Design review: a minibinder against MutT from Microbacterium

The target is 8-oxo-dGTP pyrophosphatase MutT, a NUDIX family protein from Microbacterium; the sequence shown may be one domain of it.

Target sequence: MKAAQLRESAYVIAFTADGSHVLLAPRDDGAGLEIPGGGRDARESIRDAALRETFEETGVTIAGELRKLLVHLDWFFDESDGRMYVSKQHFFIASLPPRTPVSDQSLLTETSSAGDHLNPNDADVIALAFQKRL

Starting binder, 82 residues: MIKINKKIEDADYWISIKFKKKDSSHVEFEFRMSLSEFIEKVEKMEEKYEELKQKGDKSKKAEFYKNFIELAKVLIPIIEQD

In silico complex, binder last:
Amino acid sequence: MKAAQLRESAYVIAFTADGSHVLLAPRDDGAGLEIPGGGRDARESIRDAALRETFEETGVTIAGELRKLLVHLDWFFDESDGRMYVSKQHFFIASLPPRTPVSDQSLLTETSSAGDHLNPNDADVIALAFQKRL
Amino acid sequence: MIKINKKIEDADYWISIKFKKKDSSHVEFEFRMSLSEFIEKVEKMEEKYEELKQKGDKSKKAEFYKNFIELAKVLIPIIEQD
Repeated sequence: MKAAQLRESAYVIAFTADGSHVLLAPRDDGAGLEIPGGGRDARESIRDAALRETFEETGVTIAGELRKLLVHLDWFFDESDGRMYVSKQHFFIASLPPRTPVSDQSLLTETSSAGDHLNPNDADVIALAFQKRL
Repeated sequence: MIKINKKIEDADYWISIKFKKKDSSHVEFEFRMSLSEFIEKVEKMEEKYEELKQKGDKSKKAEFYKNFIELAKVLIPIIEQD
């Protein structure tokens, strides 16, 4: 069997200190919000990718501890071309200090309703991250 | 039997499986499960496949079990990299 095409990406779920808000980013297609993050470059660690993507998308520099939450392995098979793809998504939790600069304050989304803006899997990840934030 | 040579906790992994059929414009099946659930399903499918194989059953059901077991063999090395 041929090896699957593997793609790695990294994401940060950052809560305000009291947990009331979570940092989200606008989707590139303008169709809502997403958890900040994206693909890993060949020469950077997963941790560095998470930090870089978060800053690029939200203007936030994560200065504190970046804690591992989970890995989501998303396996996809397309029968029409016979190709197999594995997306390995690394999720981290972080805390935002008071007065953290954000490019757009509307990206700080109420935690209790954040999932309403996200696809079901991302909504579930946010809920799990909130449970484990401390 | 499928075996992971590394100690891994369920909370560390989610497994999603998506399948797009030929001639379809969208994903036909999508399932998400924990690593523990995934391993359990593979073990059950191995048992079922062996039963069907013993009977000479070559149905689409038998082929589905075989393919799911092959999926597990692809994913294990990727998990073990961590």

Every structure and every outcome below is a structure model's prediction, and none has been checked at the bench.

The first round makes S16R/Q81L on the starting design, which serves as the reference. S16 lies in the binder's first strand, where its side chain hydrogen-bonds to target H72 and touches D74 while its backbone pairs with L73 and W75. Q81, near the end of the last helix, only grazes K88. Adding S16R/Q81L to the binder should make binding no different, by the model's estimate, so the reference stays. R16 keeps the backbone pairing and gives up H72 for a salt bridge with D74. L81 holds no lasting contact. K18 loses its own salt bridge with D74, so the new charge pair may simply replace an old one.

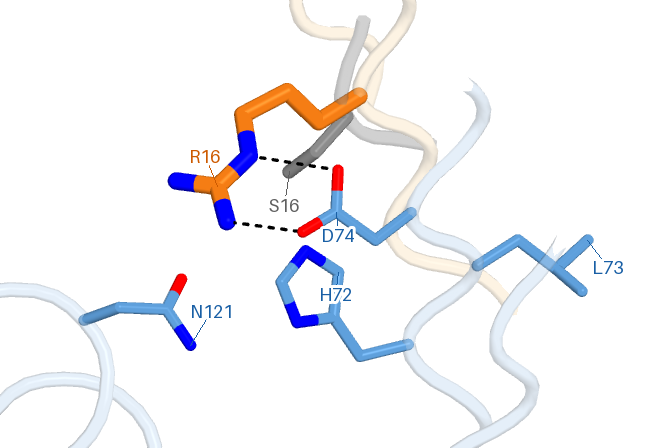
S16R in close-up, old side chain gray, new one orange, and target residues H72, L73, D74 and N121 in blue. Only one of the repeated predictions is pictured each time, with dashes for its possible hydrogen bonds; the text follows the consensus of the predictions, so the two can differ.

The next round tries D12F/K22F/L75F/Q81L. D12 opens the first strand and pairs with V71 through its backbone alone. K22, in the loop after that strand, bonds to E79 through its backbone and lies along E79 and S80. L75, in the last helix, sits against W75 and V86. With D12F/K22F/L75F/Q81L installed, the binder is predicted to prove an inferior binder, and the reference is kept. F12 and F22 hold the contacts of the residues they replace, while F75 trades V86 for L73. Losing the lysine's positive charge beside E79 may hurt, but four mutations came together and none can be singled out.

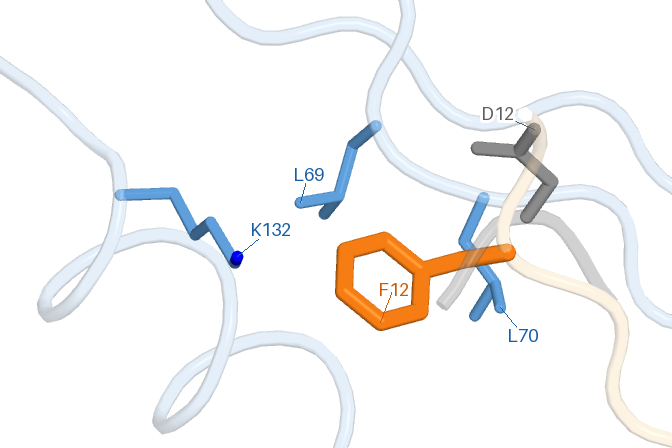
D12F in close-up, with target residues L69, L70 and K132.

Now Y13W/S16G. Y13, in the first strand, rests on V71 and L73; S16 has the H72, D74 and backbone contacts already described. The model says Y13W/S16G leaves the interface with the target intact, and the reference does not change. W13 covers the same two residues, and G16 keeps only the backbone pairing. Losing the serine side chain seems to cost little here, unless the larger ring at 13 makes up for it.

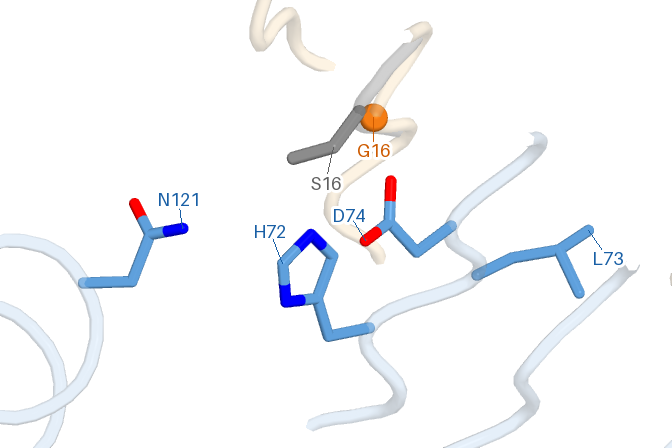
S16G in close-up, with target residues H72, L73, D74 and N121.

The same stretch of strand is changed again with I15Y/S16Y. I15 is a greasy residue set against L73, next to S16. From what the model says, I15Y/S16Y likely diminishes binding, and by a wide margin; the reference stands. The model no longer places the binder with confidence, so there are no new contacts to read. Two bulky rings side by side may be too much for this strand, though the pair cannot be split.

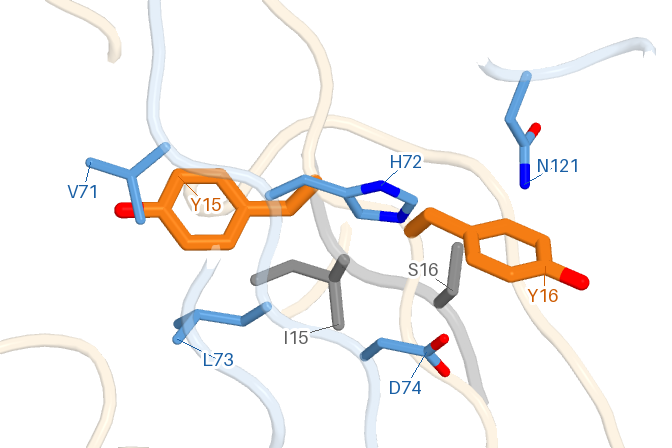
S16Y and I15Y laid onto the earlier design's pose, with target residues V71, H72, L73, D74 and N121.

D12L/K18R comes next. D12 still offers only its backbone to V71. K18, further along the strand, forms a salt bridge with D74, touches D74 and F76, and pairs through its backbone with W75 and F77. If D12L/K18R is made, the binder is predicted to bind the target better, and both mutations carry forward into a new reference. L12 keeps the backbone bond. R18 keeps the salt bridge, the pairing and the contact with F76. The contacts hardly change, so they do not explain the gain; shedding a negative charge at 12 may contribute.

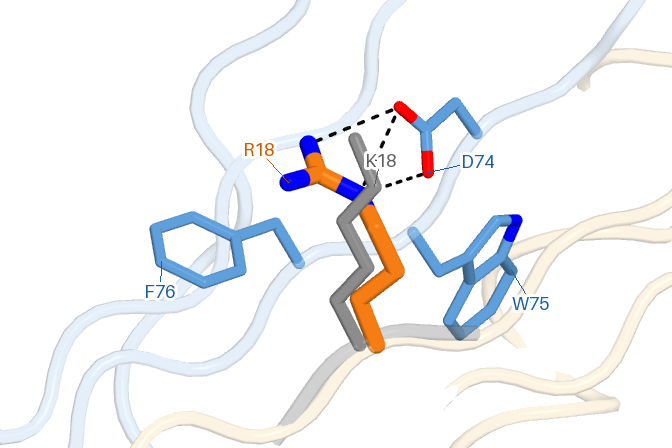
K18R in close-up, with target residues D74, W75 and F76.

On this reference, the round is I15E/L75P. I15 rests on L73, and L75, in the last helix, now lies against L73 and W75. Adding I15E/L75P to the binder should make binding much weaker, the model predicts, and the reference holds. Again the binder has no trustworthy placement. A charge replaces a greasy side chain at 15, and proline tends to break helices, so either mutation could plausibly do the damage.

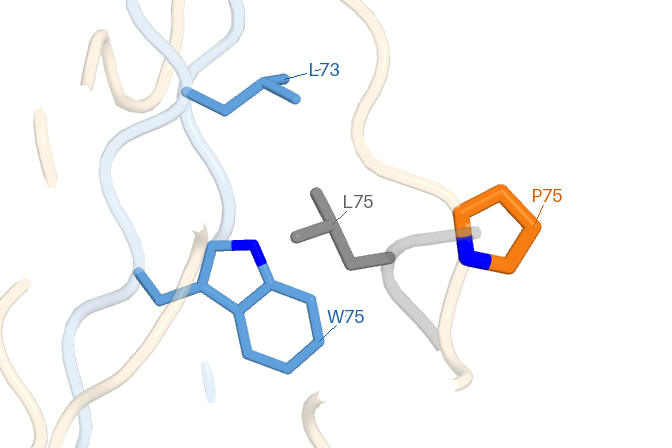
L75P laid onto the earlier design's pose, with target residues L73 and W75.

A11L/S16A follows. A11, in the loop before the first strand, only brushes L69, L70 and K132, while S16 still bonds to H72. With A11L/S16A installed, the binder is predicted to prove an equivalent binder, and the reference is unchanged. L11 gains V71, and L12 beside it reaches L70. A16 keeps its backbone pairing but no side-chain contact, and I78 in the last helix lets go of K88. The greasy gain at 11 may offset what is lost at 16.

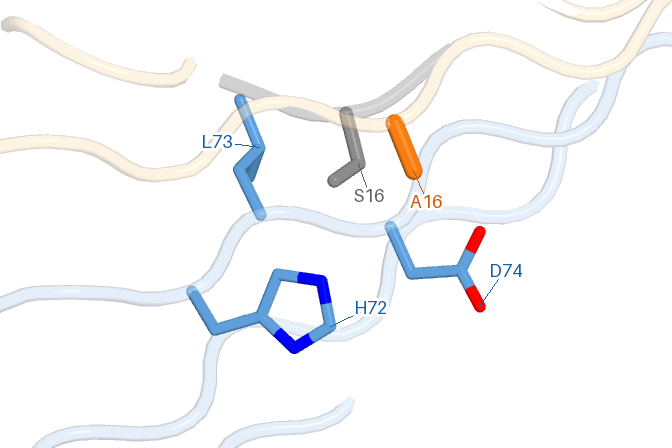
S16A in close-up, with target residues H72, L73 and D74.

W14F is made alone. W14, in the first strand, covers L70, H72, D124 and V125, and its backbone pairs with V71 and L73. The model says W14F weakens the interface with the target, so W14 remains in the reference. F14 keeps the pairing and L70 but loses H72, D124 and V125, while L12 picks up L70. The smaller ring probably covers too little of the surface in this setting.

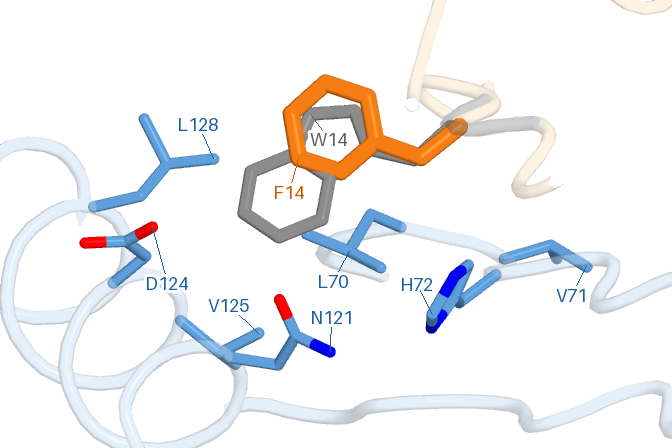
W14F in close-up, with target residues L70, V71, H72, N121, D124, V125 and L128.

R18K/L71E returns position 18 to lysine and puts a charge in the last helix. R18 forms the salt bridge with D74 and touches F76; L71 sits among M1, W75 and M84. From what the model says, R18K/L71E likely diminishes binding, and the reference is retained. K18 still reaches D74 and F76, whereas E71 loses M1, and I78 loses K88. A negative charge suits the greasy surroundings of 71 poorly, which may be the larger problem, though the lysine is not cleared.

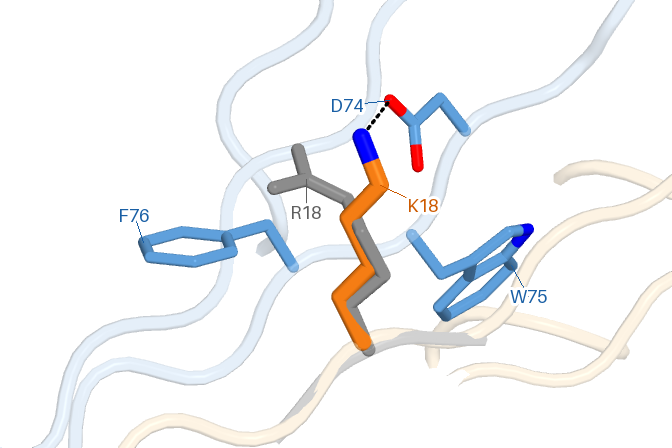
R18K in close-up, with target residues D74, W75 and F76.

Four mutations arrive as S16N/I17F/F19I/K22E. S16 holds H72 and D74, I17 only skims W75, F19 rests on F77 and E79, and K22 lies along E79 and S80. If S16N/I17F/F19I/K22E is made, the binder is predicted to bind the target worse, and the reference stays. N16 bonds to D74 instead of H72, F17 settles on W75, I19 drops F77, and E22 drops S80. Nearby, L12 gains L70 and K21 gains a salt bridge with E79. Placing E22 beside the like-charged E79 is a possible cost, but the set cannot be untangled.

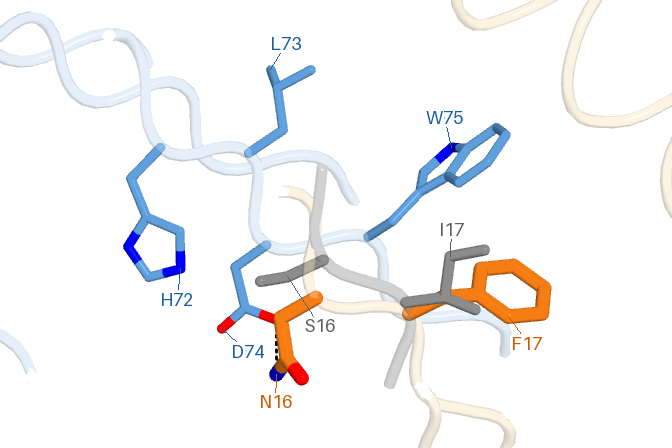
S16N and I17F in close-up, with target residues H72, L73, D74 and W75.

W14F/S16N pairs two mutations already seen in other company. W14 still covers L70, H72, D124 and V125, and S16 still bonds to H72. Adding W14F/S16N to the binder should make binding weaker, in the model's view, and the reference is not replaced. F14 keeps L70 and H72 but loses D124 and V125. N16 bonds to D74 and rests against it. R32, in the second strand, loses its packing on D124, and I78 loses K88. As with W14F alone, the smaller ring leaves target surface uncovered, a likely part of the loss.

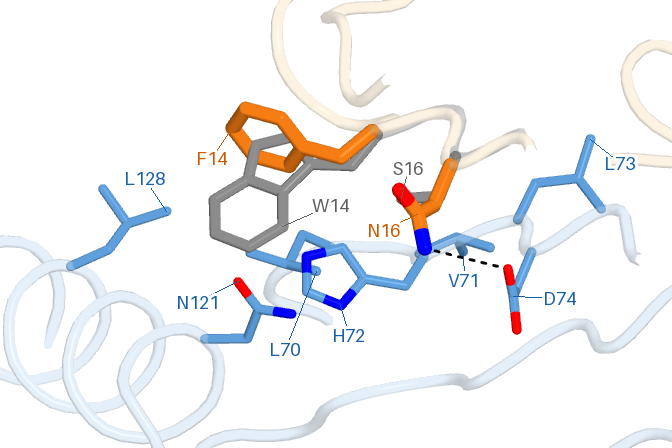
W14F and S16N in close-up, with target residues L70, V71, H72, L73, D74, N121 and L128.

L12E/W14F/S16N/F19V extends that pair. L12 pairs with V71 by its backbone, and F19 rests on F77 and E79; W14 and S16 are as before. With L12E/W14F/S16N/F19V installed, the binder is predicted to prove an inferior binder, and none of the four is carried forward. E12 gains a salt bridge with K132 and a further backbone bond to L69. F14 keeps only H72 beyond its pairing, N16 bonds to D74, and V19 just skims W75 and F77. K21 gains a salt bridge with E79, but R32 swaps its D124 salt bridge for a bond to H72. Losing that charge pair may count against the design.

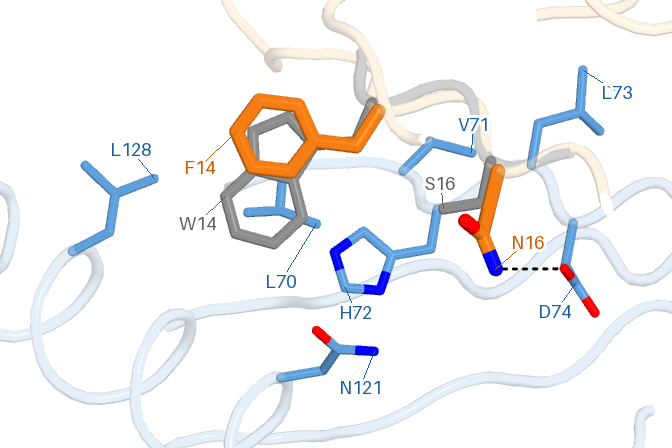
W14F and S16N in close-up within the four-mutation variant, with target residues L70, V71, H72, L73, D74, N121 and L128.

W14F/S16N appears once more, now as W14F/S16N/L52A/L71A. The contacts of W14 and S16 are unchanged; L52, in the second helix, has no lasting target contact, and L71 sits among M1, W75 and M84. The model says W14F/S16N/L52A/L71A strengthens the interface with the target, and all four enter the reference. F14 rests on L70 and H72, N16 bonds to D74, A52 still touches nothing on the target, and A71 keeps only W75. E63 comes near the like-charged E79, R32 loses packing on D124, and I78 loses its backbone bond to K88. The contact list shrinks, so it does not explain the gain. Since W14F/S16N alone was predicted weaker, the two alanines appear to matter, together or singly.

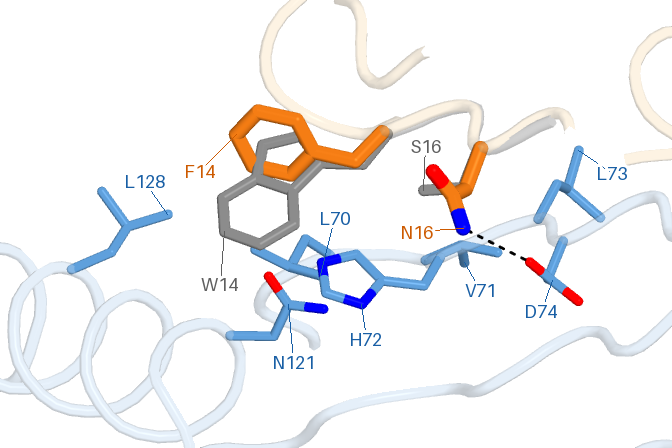
W14F and S16N in close-up within the variant that also has L52A and L71A, with target residues L70, V71, H72, L73, D74, N121 and L128.

F19V is now tested by itself. In this reference F19, late in the first strand, rests on W75. From what the model says, F19V likely enhances binding, and V19 is carried forward. It sits against F77 instead, and K20 loses its salt bridge with D78. These contacts do not account for the improvement; a smaller greasy residue may simply fit better here.

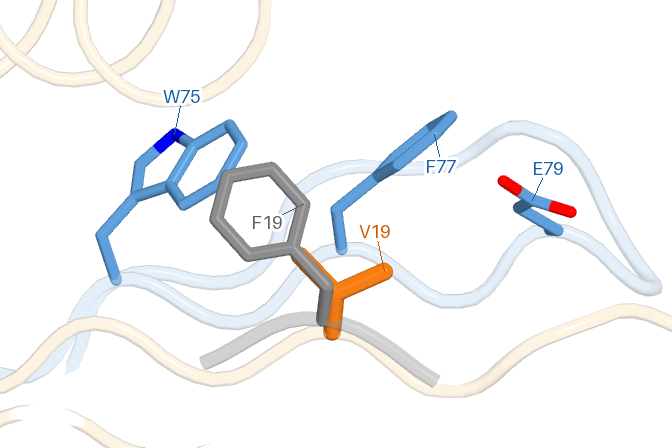
F19V in close-up, with target residues W75, F77 and E79.

Y13L/E70L changes one residue in the first strand and one in the last helix. Y13 rests on V71 and L73, while E70 lies against M1 and W75. If Y13L/E70L is made, the binder is predicted to bind the target better, and both join the reference. L13 has only a light hold on V71 and L73, but L70 meets W75, F77 and M84, and I78 gains L6. On the other side of the ledger, K21 loses its salt bridge with E79, and D82 comes near the like-charged E8. Replacing a charge with a greasy side chain among greasy neighbours is a plausible reason, though Y13L may share in it.

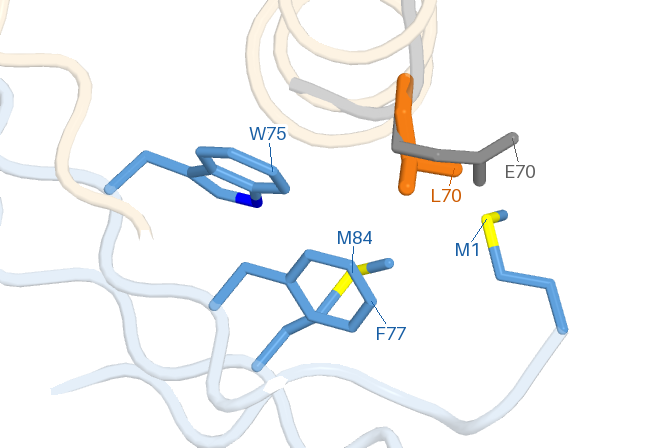
E70L in close-up, with target residues M1, W75, F77 and M84.

K20P is a single mutation near the end of the first strand. K20 touches F76 and D78, and its backbone pairs with F77 and E79. Adding K20P to the binder should make binding much weaker, the model predicts, so K20 stays in the reference. P20 touches F77 and E79 but has lost the pairing, and the backbone bonds of L12 to V71 and of R18 to F77 go as well. V74 gains M84, which is little compensation. Proline has no backbone N-H to give, so it is likely to disrupt a paired strand.

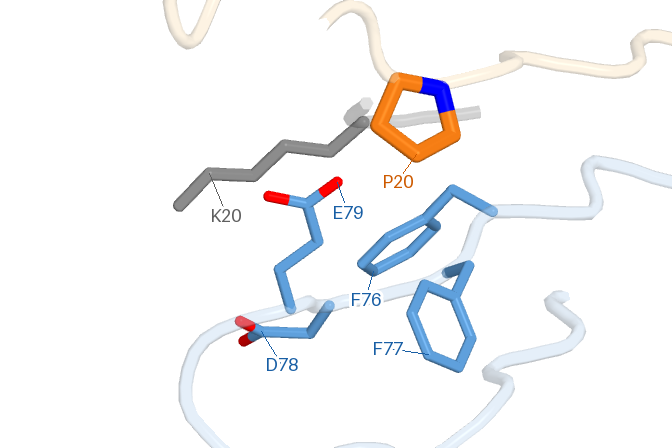
K20P in close-up, with target residues F76, F77, D78 and E79.

The best design overall is the reference left after these rounds, carrying D12L, Y13L, W14F, S16N, K18R, F19V, L52A, E70L and L71A. It is predicted to be far better than the starting design, with a confidently modelled interface.

Final binder: MIKINKKIEDALLFINIRVKKKDSSHVEFEFRMSLSEFIEKVEKMEEKYEEAKQKGDKSKKAEFYKNFILAAKVLIPIIEQD

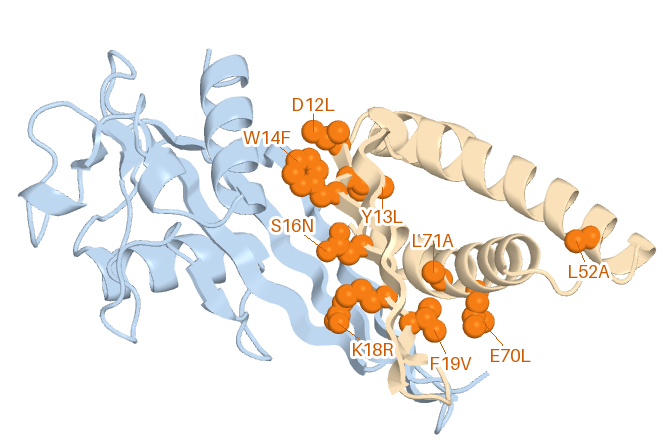
The whole final complex, target in pale blue and binder in pale orange, with side chains that differ from the start as orange spheres.

What this target wants, as far as the predictions go, is first an unbroken strand. Binder residues 12 to 20 run along target residues V71 to E79, and their backbone pairing carries much of the interface; proline at 20 is the clearest thing to avoid. Position 15 favors a greasy residue against L73, since both replacements came with collapse, though each had a partner. Position 16 tolerates small or polar side chains, and its bond to H72 looks dispensable. Position 18 wants a positive charge for D74; arginine is in the best design, but its edge over lysine is unproven. Position 19 favors valine in the later background. At 14, phenylalanine is favored only alongside the alanines at 52 and 71; without them, tryptophan does better.

From the last helix, the target's W75, F77 and M84 favor leucine at 70, and L75, I78 and I79 add further greasy cover. Alanine is accepted at 71, where glutamate came with a loss. R32 is worth keeping for its salt bridge with D124, as is D82 for K68 and K88. Near E79, the predictions favor keeping K22, since both rounds that replaced it were worse, though neither isolates it. In short, the predictions favor a well-paired strand, greasy residues facing the target's greasy patch, and charges placed only opposite their opposites.